The target is a cystatin domain-containing protein.

Target sequence: MMCGAAGNARPPSEEEKQLLLSPVSAHLERHLGSPPHPVDIVEVRTQCVAGTNYFLKVTHSDGKVCHVRAFRALPCNGGNVEVVKVVEKSGLGEPLEYF

Starting minibinder sequence: EDFLDLSFEEQIKLAEENYEELKEIMKEIAEEGKLAEASDYFAALMGSPKVSSEEDLKEIVSIVYEAYKKNGIDIGFDELYKYLKKRWEEYKNQ

A model of the two together, with the target as the first chain:
Amino acid sequence: MMCGAAGNARPPSEEEKQLLLSPVSAHLERHLGSPPHPVDIVEVRTQCVAGTNYFLKVTHSDGKVCHVRAFRALPCNGGNVEVVKVVEKSGLGEPLEYF
Amino acid sequence: EDFLDLSFEEQIKLAEENYEELKEIMKEIAEEGKLAEASDYFAALMGSPKVSSEEDLKEIVSIVYEAYKKNGIDIGFDELYKYLKKRWEEYKNQ
Repeated sequence: MMCGAAGNARPPSEEEKQLLLSPVSAHLERHLGSPPHPVDIVEVRTQCVAGTNYFLKVTHSDGKVCHVRAFRALPCNGGNVEVVKVVEKSGLGEPLEYF
Repeated sequence: EDFLDLSFEEQIKLAEENYEELKEIMKEIAEEGKLAEASDYFAALMGSPKVSSEEDLKEIVSIVYEAYKKNGIDIGFDELYKYLKKRWEEYKNQ
């Protein structure tokens, strides 16, 4: 098994949603130039780094899909989540991969 | 030739072949406060065969620990090490 590989895709926990929705929504608003609501995180993969990389499958703007990479330094309740990259996708069928 | 643009498999191979050099690069990046980038280097180093003992792991964890402190992240070394060791052990179980 490759060390540090992203974990299996799964639905996010409630803790992950509480952690990630705000910074993802804020980044998407800056990226798009308009509010992205509704925003929902439908899948997550995590990678153990010196913190956690989150690879997120996200729906926004009433049916658009993107994949989002975010980083959180661990363990930190006061630490900020940094959105690293956003890639627009054609739909939910595109698998969530390392990027 | 940006390390961060390589596949994770290629990063691990380079971390075996160039372990000391990549460890120093991670330290420099972390000291600059680029924690997301430093964390990707850490994952590759931790996955390298060069990290075969707890002593090896503690060395690279201490680099991350010092960078967290410099960037205002309030975490104890023992707590950080315990978390990262658990992940390291999962890697070893293949």

All the structures and binding outcomes described here are computed predictions, and none comes from a measurement.

## Candidate 1: Y68→M

The binder's Y68 lies in helix 4. Its partners are unknown, because the starting design cannot be placed reliably on the target. What's the verdict on Y68→M?

Unfavourable, with weaker predicted binding. The variant has no dependable placement either, so contacts cannot explain the drop. The starting design remains the current lead.

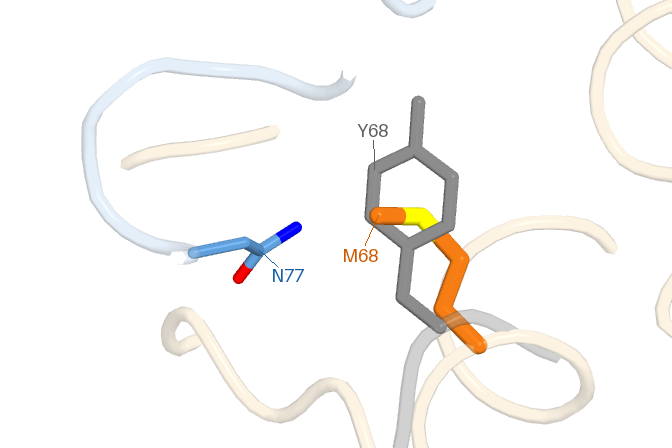
Y68→M near target N77, with the old binder laid onto the new pose; in close-ups the old side chain is gray, the new one orange and the target's residues blue. These views use one predicted model apiece and draw its polar contacts as dashes; some don't hold up in repeat predictions, and the text doesn't count them.

## Candidate 2: S39→W

S39 is a small polar residue in the binder's helix 3, also without known partners. Suppose S39→W is introduced: what happens to binding?

It would probably weaken. No reliable pose emerges, so the idea that tryptophan is too bulky here is only a guess. Serine stays.

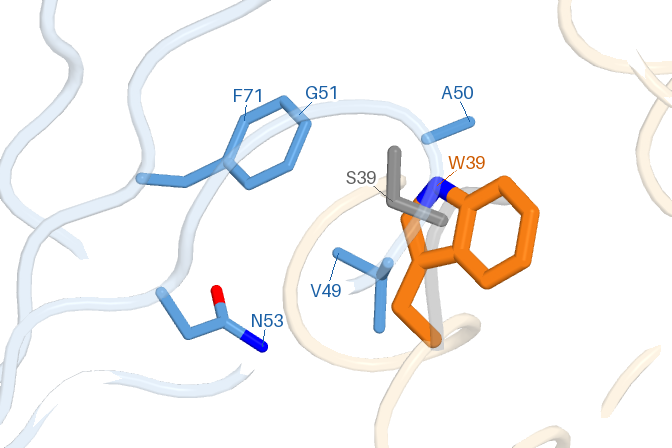
S39→W, shown with target V49, A50, G51, N53 and F71.

## Candidate 3: A36→F

About a turn earlier in the same helix is A36, whose contacts are equally uncertain. How does A36→F, which adds an aromatic ring, look for binding?

Poor; predicted binding deteriorates. The added hydrophobic surface does not settle the binder onto the target, and the swap is dropped.

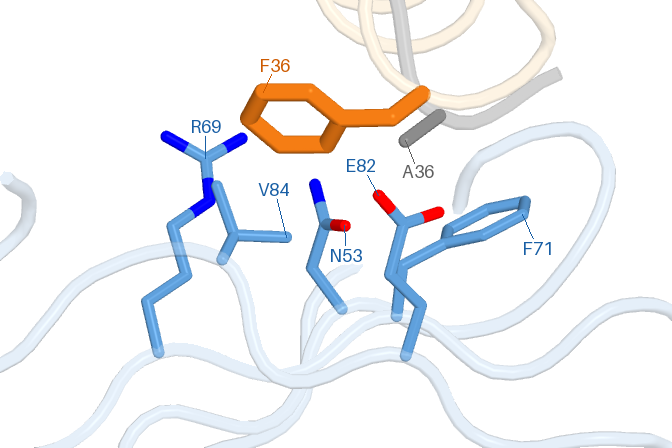
A36→F, shown with target N53, R69, F71, E82 and V84.

## Candidate 4: A43→K

Farther along helix 3, the binder's A43 has no assignable contacts. Would the A43→K variant, with its long, positively charged side chain, bind better or worse than the current lead?

Worse, the prediction says. Without a trustworthy pose, the effects of length and charge cannot be told apart. Alanine stays.

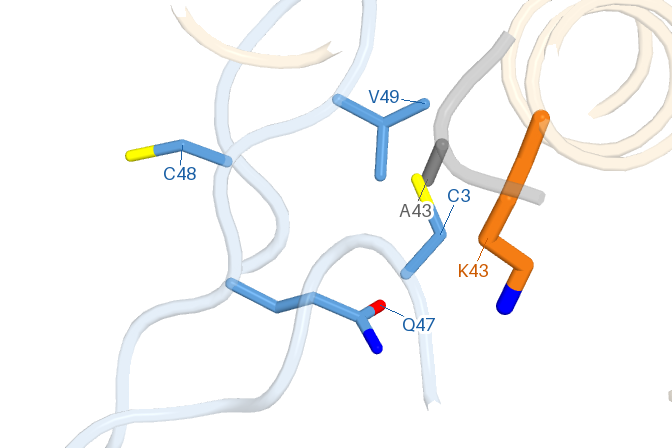
A43→K, shown with target C3, Q47, C48 and V49.

## Candidate 5: A36→G

This swap removes the methyl group of the binder's A36, whose partners are still unknown. Good or bad for binding: A36→G?

Neither, as predicted binding is about the same. The placement stays uncertain, but the position appears to accept shrinking more readily than growing. The current lead keeps its alanine.

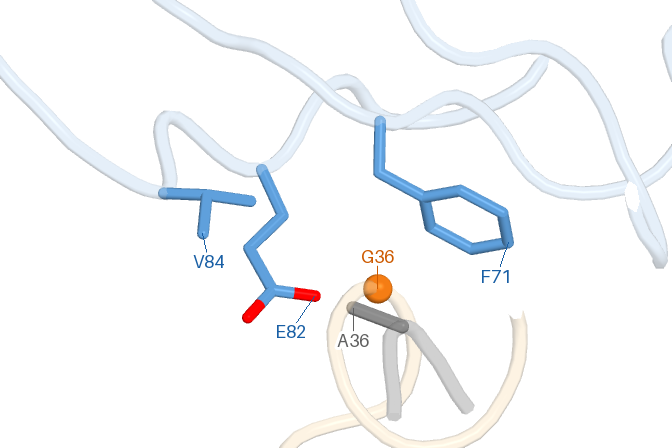
A36→G, shown with target F71, E82 and V84.

## Candidate 6: L35→F

Next door in helix 3, the binder's L35 has no established contacts either. What's the verdict on L35→F, which trades a branched hydrophobic side chain for a flat, larger one?

Unfavourable: modelled binding is weaker. There is still no firm pose from which to read a cause, and leucine is retained.

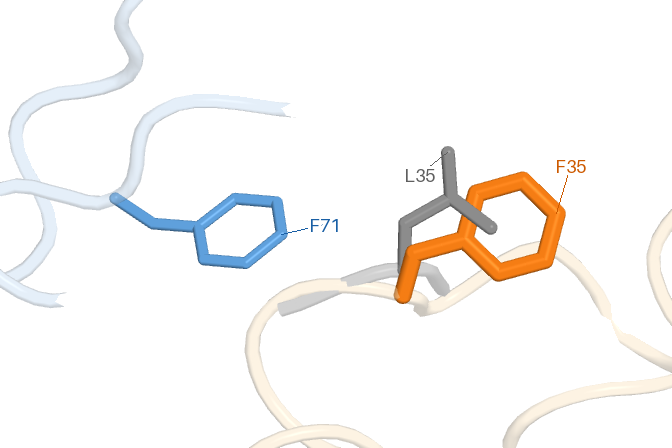
L35→F, shown with target F71.

## Candidate 7: A36→M

Methionine is longer than alanine but more flexible than phenylalanine. Suppose A36→M goes into helix 3 of the still unplaced binder. What happens to binding?

It is expected to weaken, so the swap is discarded. The pose remains unresolved, but with phenylalanine and methionine both worse and glycine neutral, a reasonable inference is that position 36 has little room.

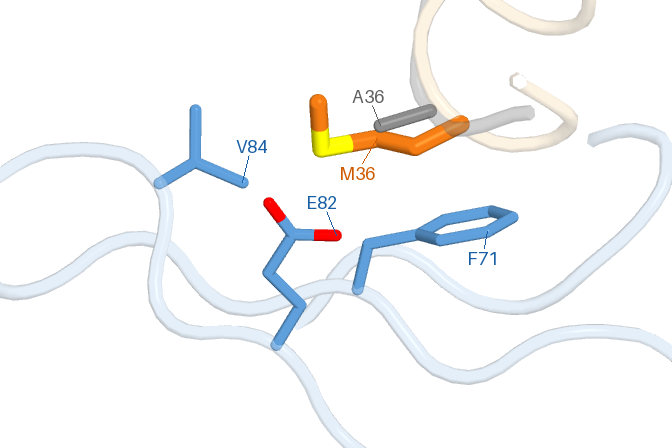
A36→M, shown with target F71, E82 and V84.

## Candidate 8: K82→E

K82 sits in the binder's helix 5, with no known target partner. How does the charge reversal K82→E look for binding?

Promising: predicted binding improves, and this candidate becomes the current lead. The binder now has a pose whose contacts can be read, yet E82 makes no lasting contact with the target. The benefit may be indirect, perhaps through the binder's own charge balance.

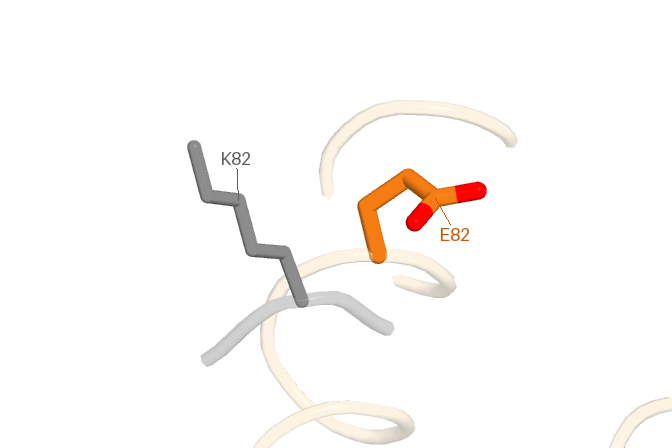
K82→E, with no target residue close enough to be drawn.

## Candidate 9: A36→E + S39→Y + Y83→E

In the current lead, helix 3 rests A36 against target F71. The binder's S39 nestles among target V49, A50 and F71 and hydrogen-bonds to the backbone of A50, while its Y83, in helix 5, leans on target P75. Would A36→E + S39→Y + Y83→E bind better or worse?

Far worse, by prediction, and the candidate is set aside. The binder no longer has a reliable placement. No single swap can be blamed, though crowding near target F71 would fit the earlier losses with larger residues at binder positions 36 and 39.

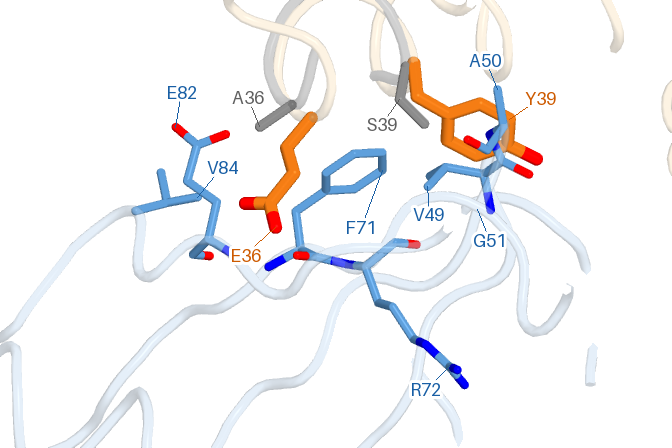
S39→Y and A36→E, with the variant laid onto the earlier design's pose, near target V49, A50, G51, F71, R72, E82 and V84.

## Candidate 10: F42→G

The ring of F42, in the binder's helix 3, lies against target A50. Good or bad for binding: F42→G?

Very bad in the model, and the defined pose disappears. Glycine removes the hydrophobic cover over target A50 and also tends to loosen helices, and either effect could contribute. F42 stays.

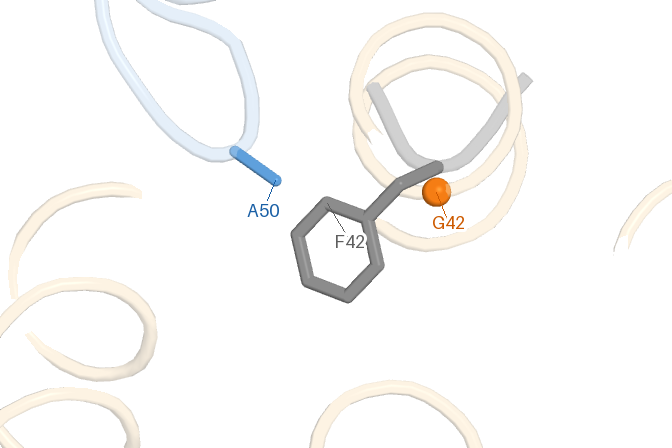
F42→G near target A50, with the variant laid onto the earlier design's pose.

## Candidate 11: I29→A

I29 belongs to the binder's helix 2 and has no persistent contact with the target. What's the verdict on trimming it with I29→A?

Strongly favourable: predicted binding improves greatly, making this the current lead. A29 does not engage the target either, but contacts shift elsewhere. The binder's Y68 gains a hydrogen bond to the backbone of target L74, its I75 meets target P75, and its Y83 reaches target C76, while its M46 leaves target C3. The smaller side chain may let the helices settle differently and fit the target's L74–C76 loop better.

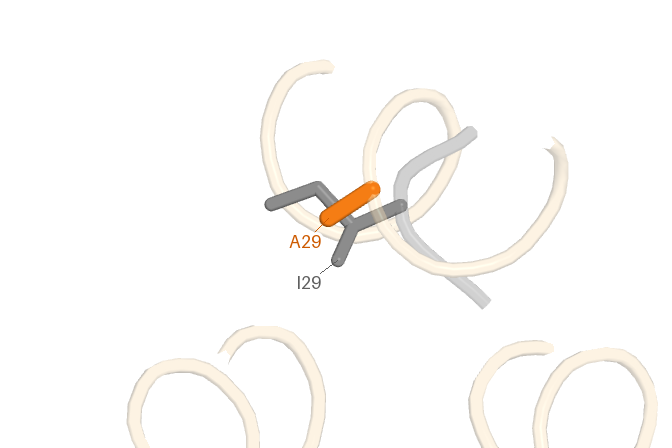
I29→A, with no target residue near enough to show.

## Candidate 12: K34→N

K34 is in the binder loop just before helix 3 and has no regular partner on the target. Suppose K34→N is introduced: what happens to binding?

It is predicted to weaken sharply, so lysine stays. N34 also lacks a steady partner, but helix 5 loses ground: binder L80 and L84 part from target L74, and binder Y83 from target C76. The loop may help position the helices that do touch the target.

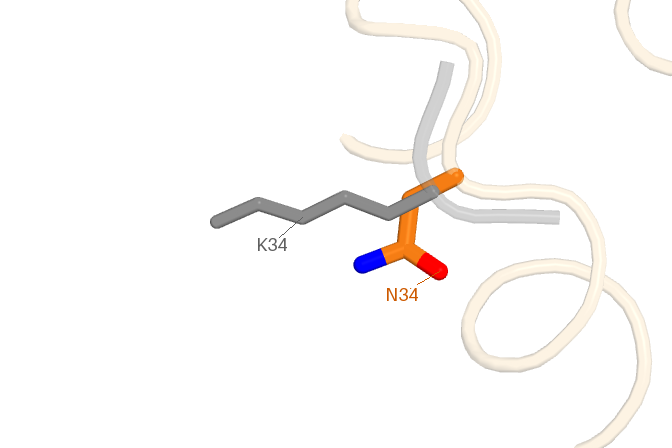
K34→N, with no target residue within drawing range.

## Candidate 13: Y83→I

The binder's Y83 now spreads across target L74, P75 and C76. How does Y83→I look for binding?

Unremarkable, with computed binding about the same and the current lead unchanged. I83 keeps only the contact with target L74. A smaller hydrophobic side chain against that leucine seems to serve about as well as the broad tyrosine ring.

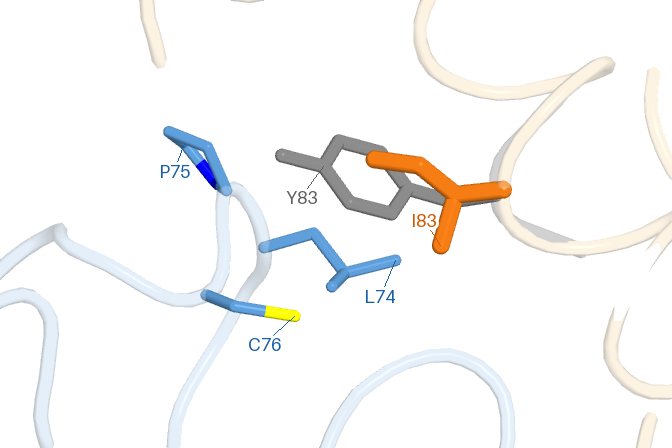
Y83→I, shown with target L74, P75 and C76.

## Candidate 14: Y81→F

Y81 is also in the binder's helix 5, but makes no consistent target contact. Would the Y81→F variant, lacking the hydroxyl, bind better or worse than the current lead?

Neither; the prediction is about the same. F81 likewise finds no steady partner, suggesting that the hydroxyl matters little to the interface. The swap is not carried forward.

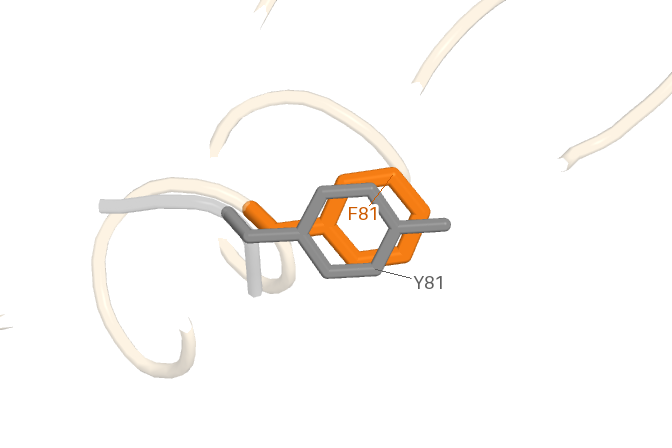
Y81→F, with no target residue close enough to appear.

## Candidate 15: F42→Y + I73→A + L80→M

The binder's F42 covers target A50, its loop residue I73 grazes target A73, L74 and N80, and its L80, in helix 5, presses against target L74. Good or bad for binding: F42→Y + I73→A + L80→M?

Bad, as modelled, so the current lead stands. Binder Y42 touches target V49 and A50, the binder's new A73 uses its backbone to hydrogen-bond with target N77, and binder M80 only brushes target L74 and C76.

Elsewhere, binder F8, Y68 and I75 pick up target Y98, N77 and C76, respectively. However, I75 loses target L74 and P75, and binder Y83 loses target C76. Looser hydrophobic packing around target L74 may outweigh the gains, although the swaps cannot be judged separately.

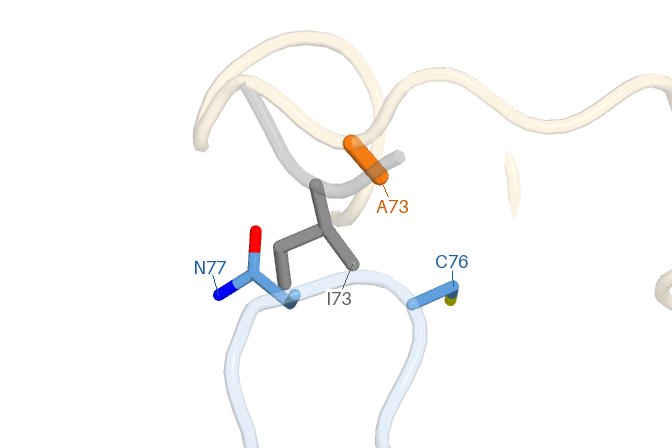
I73→A near target C76 and N77, with the old binder laid onto the new pose.

## Candidate 16: I25→E + E37→A + Y83→I

Neither I25 in the binder's helix 2 nor E37 in its helix 3 steadily touches the target, while its Y83 lies over target L74, P75 and C76. What's the verdict on I25→E + E37→A + Y83→I?

Favourable: predicted binding improves, and all three swaps enter the current lead. E25 and A37 make no lasting target contact, and I83 again rests on target L74. Binder F8 gains target Y98, while binder L80 and L84 lose target L74.

Since Y83→I alone is neutral, the gain probably involves one or both of the other swaps, perhaps in combination with it. The contacts do not clearly explain it.

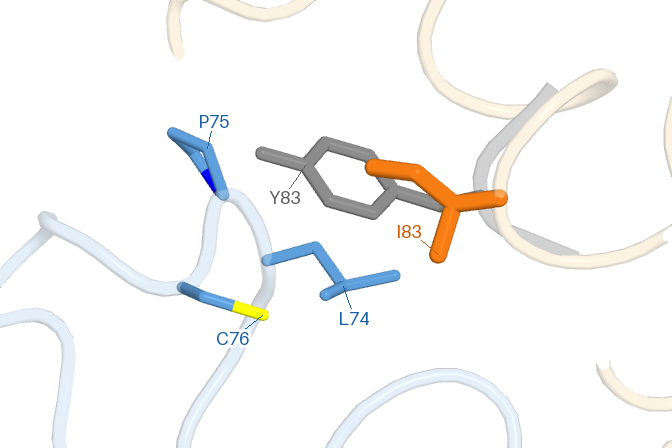
The Y83→I swap within this combination, shown with target L74, P75 and C76.

## Candidate 17: F42→E

The binder's F42 still sits against target A50. Suppose F42→E puts a carboxylate at this spot in helix 3. What happens to binding?

It is expected to become far weaker, and the swap is rejected. The binder can no longer be placed with confidence. Glutamate and glycine both give large losses here, which suggests that the methyl group of target A50 needs a sizeable nonpolar partner.

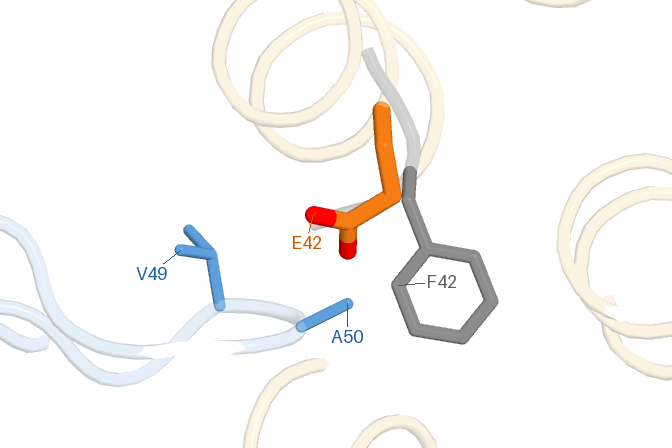
F42→E, shown with target V49 and A50.

## The resulting design

The best design overall is candidate 16, which carries I25→E + I29→A + E37→A + K82→E + Y83→I. Its predicted binding is far better than that of the starting design, and its interface is modelled with confidence.

Final sequence: EDFLDLSFEEQIKLAEENYEELKEEMKEAAEEGKLAAASDYFAALMGSPKVSSEEDLKEIVSIVYEAYKKNGIDIGFDELYEILKKRWEEYKNQ

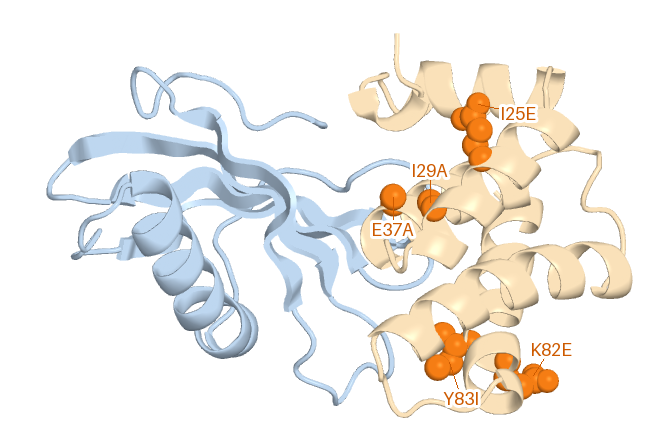
The whole final complex, with the target pale blue, the binder pale orange and the side chains that differ from the start as orange spheres.

## What this target wants from a binder

The predictions favour a helix fitted closely against target V49, A50 and F71. The binder's helix 3 supplies L35 and A36 against target F71, F42 against target A50, and A43 against target V49, with S39 hydrogen-bonding to the backbone of target A50. Small side chains are preferred at 36 and 39, and a hydrophobic ring at 42. Nearby, the binder's acidic D40 forms a salt bridge with target R69 and a hydrogen bond with target N53.

The target's loop around L74 and P75 takes hydrophobic partners, here binder I75 and I83, with tyrosine serving about as well at 83. Binder Y68 links the two regions by hydrogen-bonding to the backbones of target A50 and L74, and binder V64 and L84 add nonpolar cover for target A50.

Other modelled contacts are untested by swaps. Binder R87 lies against target C3 and C48 and hydrogen-bonds to the backbones of target V49 and G51, while binder Y91 and Q94 meet the target's N-terminal stretch. Binder F8 and Q11 engage target Y98, and binder D5 pairs with target K85.

The predictions argue against bulk at binder positions 36 and 39, and against glycine or glutamate at 42. They also disfavour asparagine at 34 and, in the starting design, phenylalanine at 35, lysine at 43 and methionine at 68. They favour alanine at 29 and glutamate at 82, although neither steadily touches the target, so positions outside the interface deserve attention alongside those within it.